Swapping side chains on an antibody against a thiamine-binding domain

The starting design was an antibody Fv that sat across a strand and two loops of its target, a thiamine-binding protein domain-containing protein from Actinomycetota, with one edge reaching a helix. Every structure here was computed, and every effect reflects a model's rating of the interface, not a measurement.

Target: MSSEKARAEFTIEPFTEGDPGPHVKETISVAKRSGLNVEIGPFGTTVTGEQEKIFELVSNLLKTAMENGASRVSLQVTSI

Starting design: VH: QVQLQESGPGLVAPSQSLSITCTVSGFSLTSYYVNWVRQPPGKGLEWLGMINTGGRTAYNSALKSRLSISKDNSKSQVFLKMNSLHTDDTARYYCARSDYVNMEYWGQGTTLTVSS VL: DIVLTQSPASLSASVGETVTITCRASGNDVLNFAWYQQKQGKSPQLLVYSASKLADGVPSRFSGSGSGTQYSLKINSLQPEDFGSYYCQHSNLKSITFGGGTKLEIK

Predicted structure:
Amino acid sequence: MSSEKARAEFTIEPFTEGDPGPHVKETISVAKRSGLNVEIGPFGTTVTGEQEKIFELVSNLLKTAMENGASRVSLQVTSI
Amino acid sequence: QVQLQESGPGLVAPSQSLSITCTVSGFSLTSYYVNWVRQPPGKGLEWLGMINTGGRTAYNSALKSRLSISKDNSKSQVFLKMNSLHTDDTARYYCARSDYVNMEYWGQGTTLTVSS
Amino acid sequence: DIVLTQSPASLSASVGETVTITCRASGNDVLNFAWYQQKQGKSPQLLVYSASKLADGVPSRFSGSGSGTQYSLKINSLQPEDFGSYYCQHSNLKSITFGGGTKLEIK
Repeated sequence: MSSEKARAEFTIEPFTEGDPGPHVKETISVAKRSGLNVEIGPFGTTVTGEQEKIFELVSNLLKTAMENGASRVSLQVTSI
Repeated sequence: QVQLQESGPGLVAPSQSLSITCTVSGFSLTSYYVNWVRQPPGKGLEWLGMINTGGRTAYNSALKSRLSISKDNSKSQVFLKMNSLHTDDTARYYCARSDYVNMEYWGQGTTLTVSS
Repeated sequence: DIVLTQSPASLSASVGETVTITCRASGNDVLNFAWYQQKQGKSPQLLVYSASKLADGVPSRFSGSGSGTQYSLKINSLQPEDFGSYYCQHSNLKSITFGGGTKLEIK
């Protein structure tokens, strides 16, 4: 059995399609720079990878979002 | 082995409703998302919507008022319903499994003809 | 909404040639980008996800690239099995959208 994997699924408010603010752009940029598998879609953004890396990333995502003006971050972490 | 198979009525009159069933095997609907995509004859692909592992749905905004996607996890079935059919809804309808947005496994599709 | 402009709409090429298909998004959004192949009479198949990552079983002669609003699929040394249609796909925080397609025909 390999290292445990996890998936973080998050949304960042407010969101305007076609013109997302810095809270959205910067937070997704942090996720993309992690090297983990990032997918963006209608239910928000997902990041999948080793569980410990996901925990570290989530801390950075929350800080980045709030520092850049997010009013809410919704986050769900699932063991996979 | 992952498989998806669509089944539907084949021919439907305008203004009626479409119901298509996607029956899946080799995976659980609690672990993967399912998308609906259609392709009119000789034309490109059009995403219709998706249903996530928990049953939340998202739809193509242009078609949202006419679409409904649901599933029955215990029967391994995903359902597409489309109301108020027009002749330009004639297309091949696919279901496709995704981890989220990347559709790795596709059914063979089923043809719907809307004829007046 | 984000529109995908895929070009060319059709392309003729010979076995052994290298071709490039492009896709442009109408706006600077946060998005996920993929490429699909559809052989005549068959269902679509995922080729590239996350702009540049090859799906399982896809030959290395395929490569995807791009960022922002500009994306490309390159096919090196075309093989007979590569002829068919190609579609780009983006997903953003609202929807999933396919490009109009490129039909790749043997010359």

Residues are numbered sequentially along each chain, not by an antibody scheme. Heavy-chain Tyr33, Met50, Asn52, Arg56 and Ala58 gathered around the target's Phe43, while heavy-chain Tyr100 lay along the same loop and the strands flanking it. The light chain covered the target's Ile40, its Phe15 to Gly18 loop and the helix bearing Lys25, Ile28 and Lys32. This design served as the initial lead.

The first variant paired heavy-chain A58L with light-chain S91T, and the modelled interface deteriorated. Leucine touched the target's Pro42 and Phe43, as alanine had. Threonine, however, lacked the serine's hydrogen bond to the target's Ile40 backbone, and the pose shifted. Added bulk at either site may have nudged the antibody out of place.

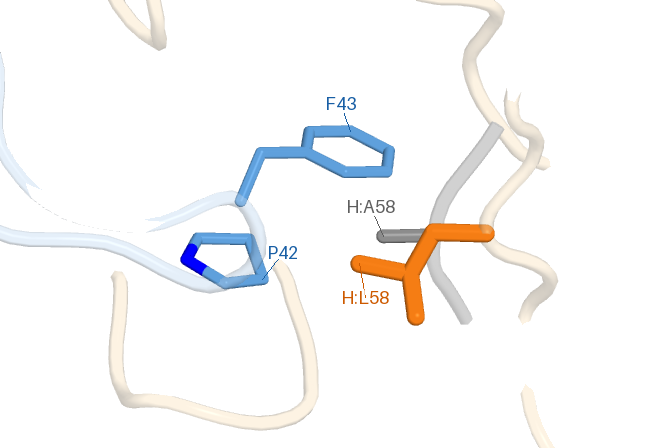
Heavy-chain A58L beside target Pro42 and Phe43, with the old side chain gray, the new one orange and the target's residues blue. In every panel, a dashed line is a polar contact in that particular model; the text follows the consensus of the predictions, so the two can differ.

With heavy-chain Y33R and light-chain S91P, computed binding fell sharply. Tyr33 had hydrogen-bonded to the target's Glu9 and rested against Phe43, and proline has no hydroxyl to replace Ser91's bond. The model could not place this variant reliably, so its new contacts are unknown.

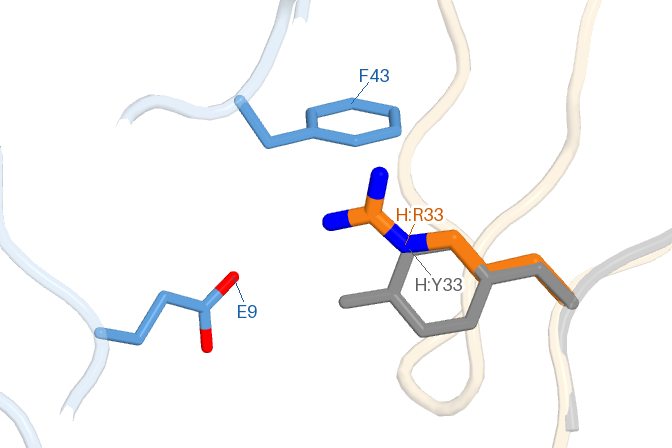
Heavy-chain Y33R near target Glu9 and Phe43, with the variant laid onto the earlier pose.

Predicted binding was weaker for heavy-chain Y100L with light-chain L93P. Tyr100 had hydrogen-bonded to the backbone of the target's Gly41, Phe43 and Gly44, which a leucine side chain cannot do. Leu93 had covered the target's Phe15, Ile40 and Gly44. No dependable pose emerged, and either loss could have been responsible.

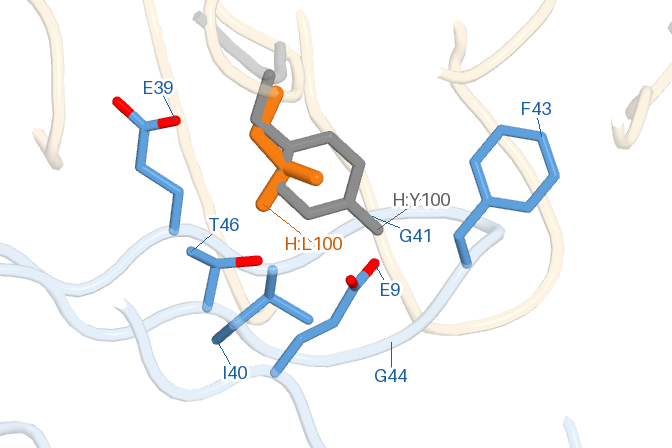
Heavy-chain Y100L with target Glu9, Glu39, Ile40, Gly41, Phe43, Gly44 and Thr46.

The calculation disfavored heavy-chain R56I with light-chain S95L. Isoleucine kept the arginine's contact with the target's Phe43, and position 95 stayed at the fringe. Farther off, light-chain Val30 lost the target's Lys25 and light-chain Leu31 lost its backbone bond to Lys32, suggesting a looser hold on the helix.

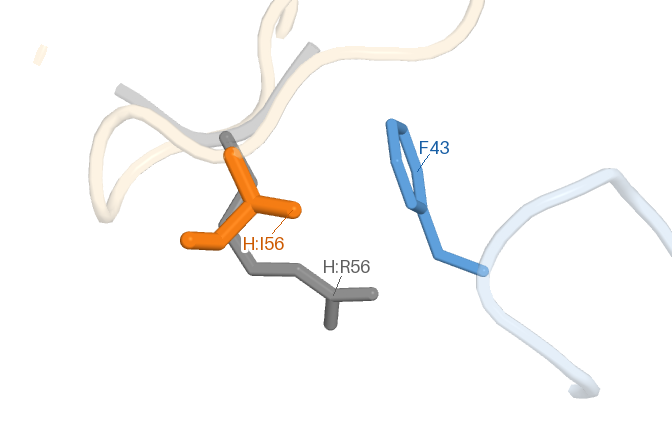
Heavy-chain R56I next to target Phe43.

Light-chain N92S/L93Y left computed binding about the same. Serine gave up the asparagine's hydrogen bond to the target's Glu17, while tyrosine kept the leucine's contacts and added a bond to Thr45. Gain and loss may have cancelled, and the starting design remained the current lead.

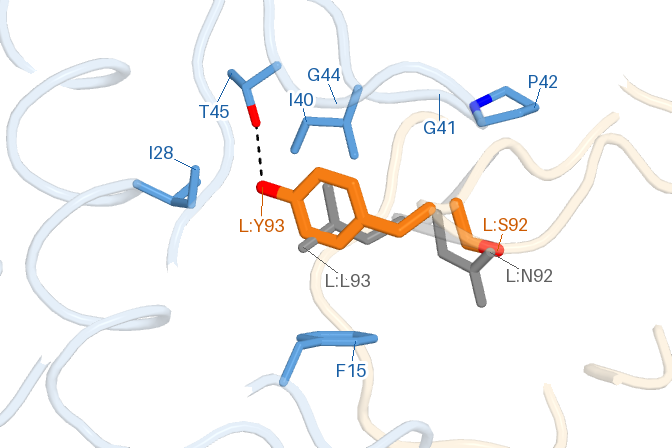
Light-chain N92S/L93Y among target Phe15, Ile28, Ile40, Gly41, Pro42, Gly44 and Thr45.

Heavy-chain Y33R alongside light-chain N32D made the modelled interaction much weaker, with no trustworthy pose. Asn32 had hydrogen-bonded to the target's Ile40 backbone, and aspartate lacks its amide donor. Both variants carrying Y33R fared badly, hinting that an aromatic ring suits the spot beside the target's Phe43, though the swap was never tested alone.

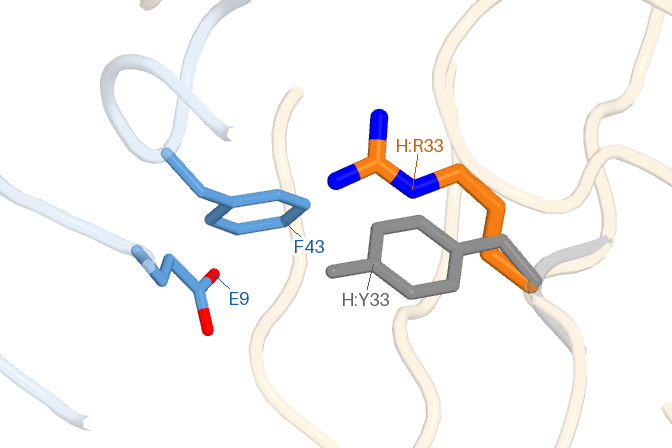
Heavy-chain Y33R from this variant, overlaid on the earlier pose near target Glu9 and Phe43.

With light-chain N92A/L93M, the modelled interface improved. Alanine also surrendered the bond to the target's Glu17, but methionine kept Phe15 and traded Ile40 and Gly44 for Val24 and Ile28 on the helix. A flexible, nonpolar side chain plausibly suited that greasy patch. Light-chain Asn28 and Asp29 also gained contact with the target's Gly18, while light-chain Lys94 lost its salt bridge to Glu17 and settled against Phe15. Both swaps were carried forward in the current lead.

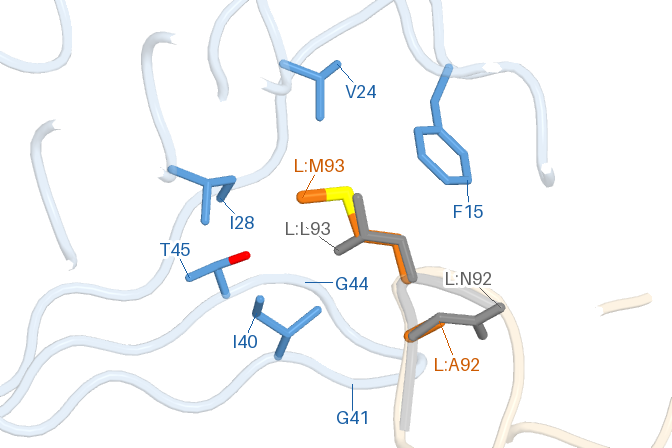
Light-chain N92A/L93M with target Phe15, Val24, Ile28, Ile40, Gly41, Gly44 and Thr45.

Computed binding dropped steeply with heavy-chain M50L and light-chain S91V, and the pose became uncertain. Met50 had pressed against the target's Pro42 and Phe43, where branched leucine may fit less easily. Valine could not supply Ser91's bond to the target's Ile40. Threonine, proline and valine at 91 had now all appeared in disfavored variants, each time with a second swap.

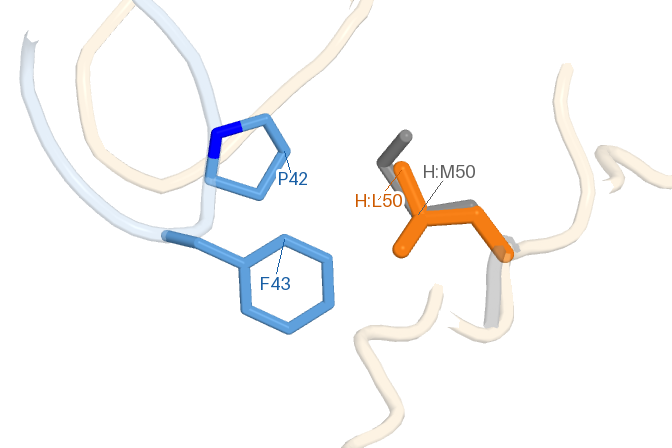
Heavy-chain M50L by target Pro42 and Phe43, with the variant superposed on the earlier pose.

Predicted binding was stronger with light-chain K94E/S95G. Lysine had been touching only the target's Phe15, whereas glutamate lay against Phe15 and Glu17 and hydrogen-bonded to the Gly18 backbone. Glycine dropped a bond that Ser95 had been making to Glu17, and light-chain Asn28 and Val30 reached the target's Pro20. An acid next to Glu17 looks unpromising, but the backbone bond and a more pliable loop may have outweighed any repulsion. This became the current lead.

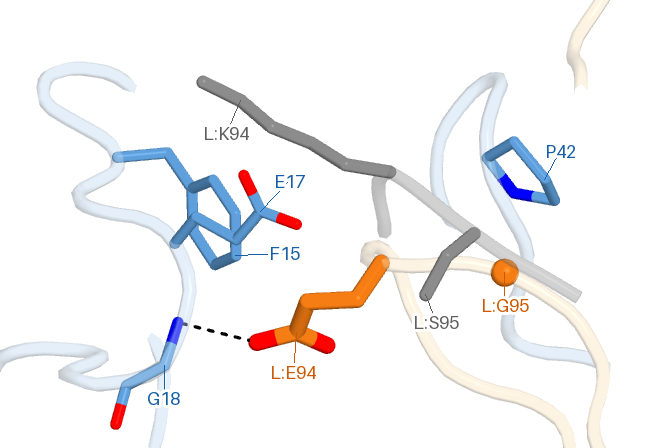
Light-chain K94E/S95G with target Phe15, Glu17, Gly18 and Pro42.

The modelled interaction got weaker with heavy-chain Y100S/N102D. Serine hydrogen-bonded to the target's Thr46 but lost the tyrosine's bonds and packing along Gly41, Phe43 and Gly44. Aspartate replaced a hydrogen bond to the target's Glu39 with a like charge nearby. New heavy-chain bonds to the target's Arg7 and Glu9 apparently did not compensate.

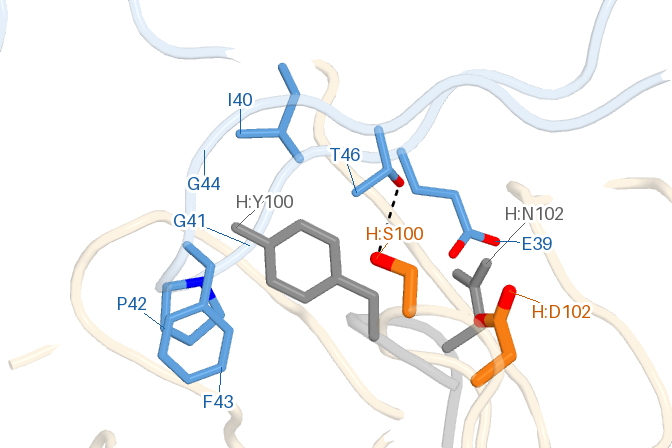
Heavy-chain Y100S/N102D along target Glu39 to Gly44 and Thr46.

Light-chain V30A/L31N made no clear difference to predicted binding. Alanine let go of the target's Pro20, Lys25 and Ile28, and asparagine only grazed Lys32, without the earlier backbone bond. Heavy-chain Ser31 and Tyr33 gained contacts with the target's Arg7, perhaps offsetting those losses. The current lead stayed.

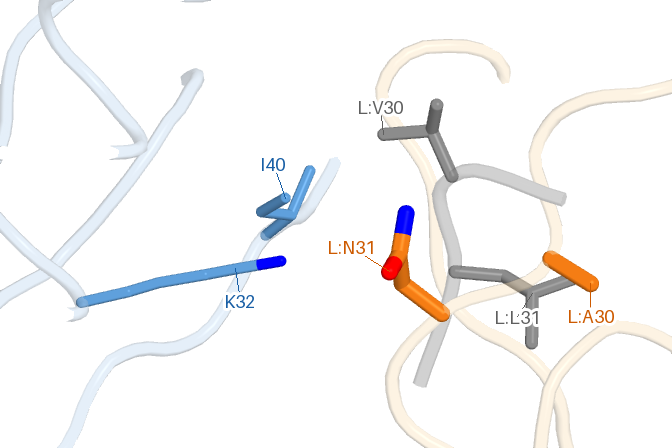
Light-chain V30A/L31N near target Lys32 and Ile40, with the old binder laid onto the new pose.

Heavy-chain N52Y, on its own, was strongly disfavored by the calculation. Asn52 had sat against the target's Phe43. The variant had no reliable pose to inspect, but a large ring probably overcrowded the cradle around that residue.

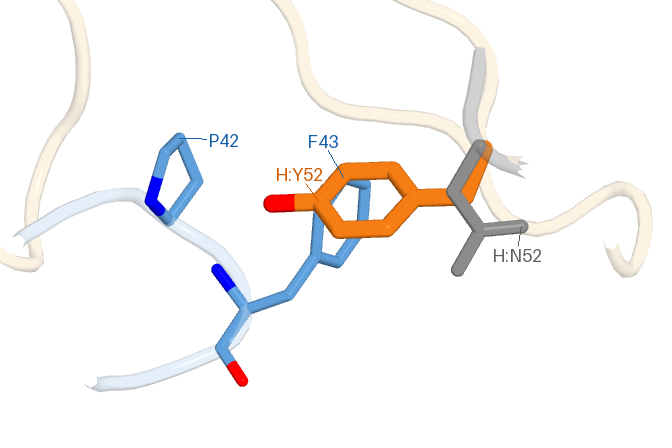
Heavy-chain N52Y beside target Pro42 and Phe43, with the variant placed on the earlier pose.

Computed binding went up with light-chain L31G. The hydrogen bond to the target's Lys32 came from the backbone, so it survived removal of the side chain. Some neighboring contacts faded, including light-chain Met93's with the target's Val24, so the contacts do not explain the gain. Glycine may have let the loop relax. The swap joined the current lead.

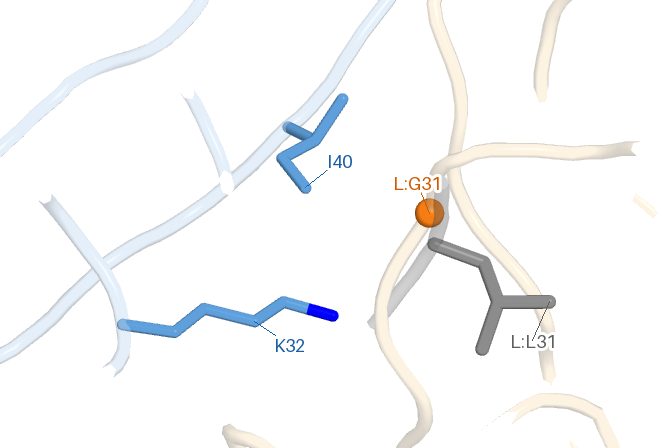
Light-chain L31G near target Lys32 and Ile40.

After heavy-chain N102P, the modelled interaction was essentially unchanged. Proline rested against the target's Glu39 where asparagine had hydrogen-bonded to it, suggesting that this bond was replaceable. The swap was not kept.

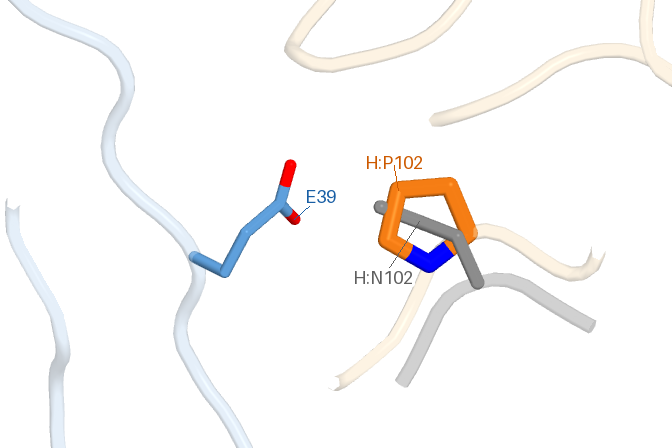
Heavy-chain N102P against target Glu39.

With heavy-chain A58M/V101F, the modelled interface deteriorated severely and no convincing pose remained. Ala58 had been tucked against the target's Pro42 and Phe43, and Val101 against Glu39. Both replacements were larger, so crowding is a reasonable guess, though neither can be singled out.

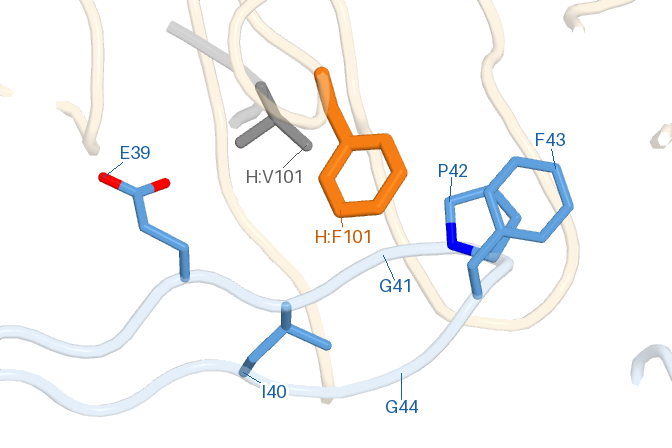
Heavy-chain V101F with target Glu39 through Gly44.

The best design overall carried light-chain L31G/N92A/L93M/K94E/S95G and the original heavy chain. Its predicted binding was far stronger than that of the start, although the model was only moderately confident in the interface.

Final design: VH: QVQLQESGPGLVAPSQSLSITCTVSGFSLTSYYVNWVRQPPGKGLEWLGMINTGGRTAYNSALKSRLSISKDNSKSQVFLKMNSLHTDDTARYYCARSDYVNMEYWGQGTTLTVSS VL: DIVLTQSPASLSASVGETVTITCRASGNDVGNFAWYQQKQGKSPQLLVYSASKLADGVPSRFSGSGSGTQYSLKINSLQPEDFGSYYCQHSAMEGITFGGGTKLEIK

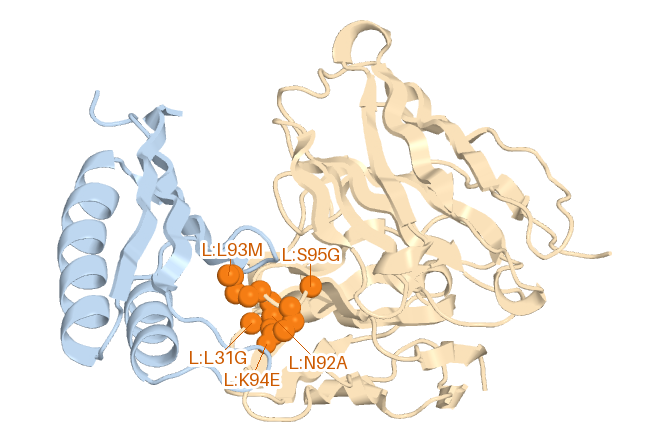
The whole final complex, with the target pale blue, the binder pale orange and side chains that differ from the start as orange spheres.

For this target, the predictions favor a snug cradle around its Pro42 and Phe43, made of heavy-chain Tyr33, Met50, Asn52, Arg56 and a small Ala58. They also favor side chains that hydrogen-bond to its exposed backbone: heavy-chain Tyr100 along Gly41 to Gly44, light-chain Ser91 at Ile40 and light-chain Asn32 at Val38. Beside the target's Glu39, heavy-chain 102 tolerated either asparagine or proline.

The predicted gains lay in the light chain, with methionine at 93 and glutamate at 94 against the target's Phe15, small residues at 92 and 95, and glycine at 31. Apart from that glycine, these came in pairs and share the credit. The calculation argues most clearly against a bulky ring at heavy-chain 52. More tentatively, it discourages enlarging heavy-chain 58 or 101, replacing heavy-chain Tyr33, Tyr100 or light-chain Ser91, and putting an acid at heavy-chain 102.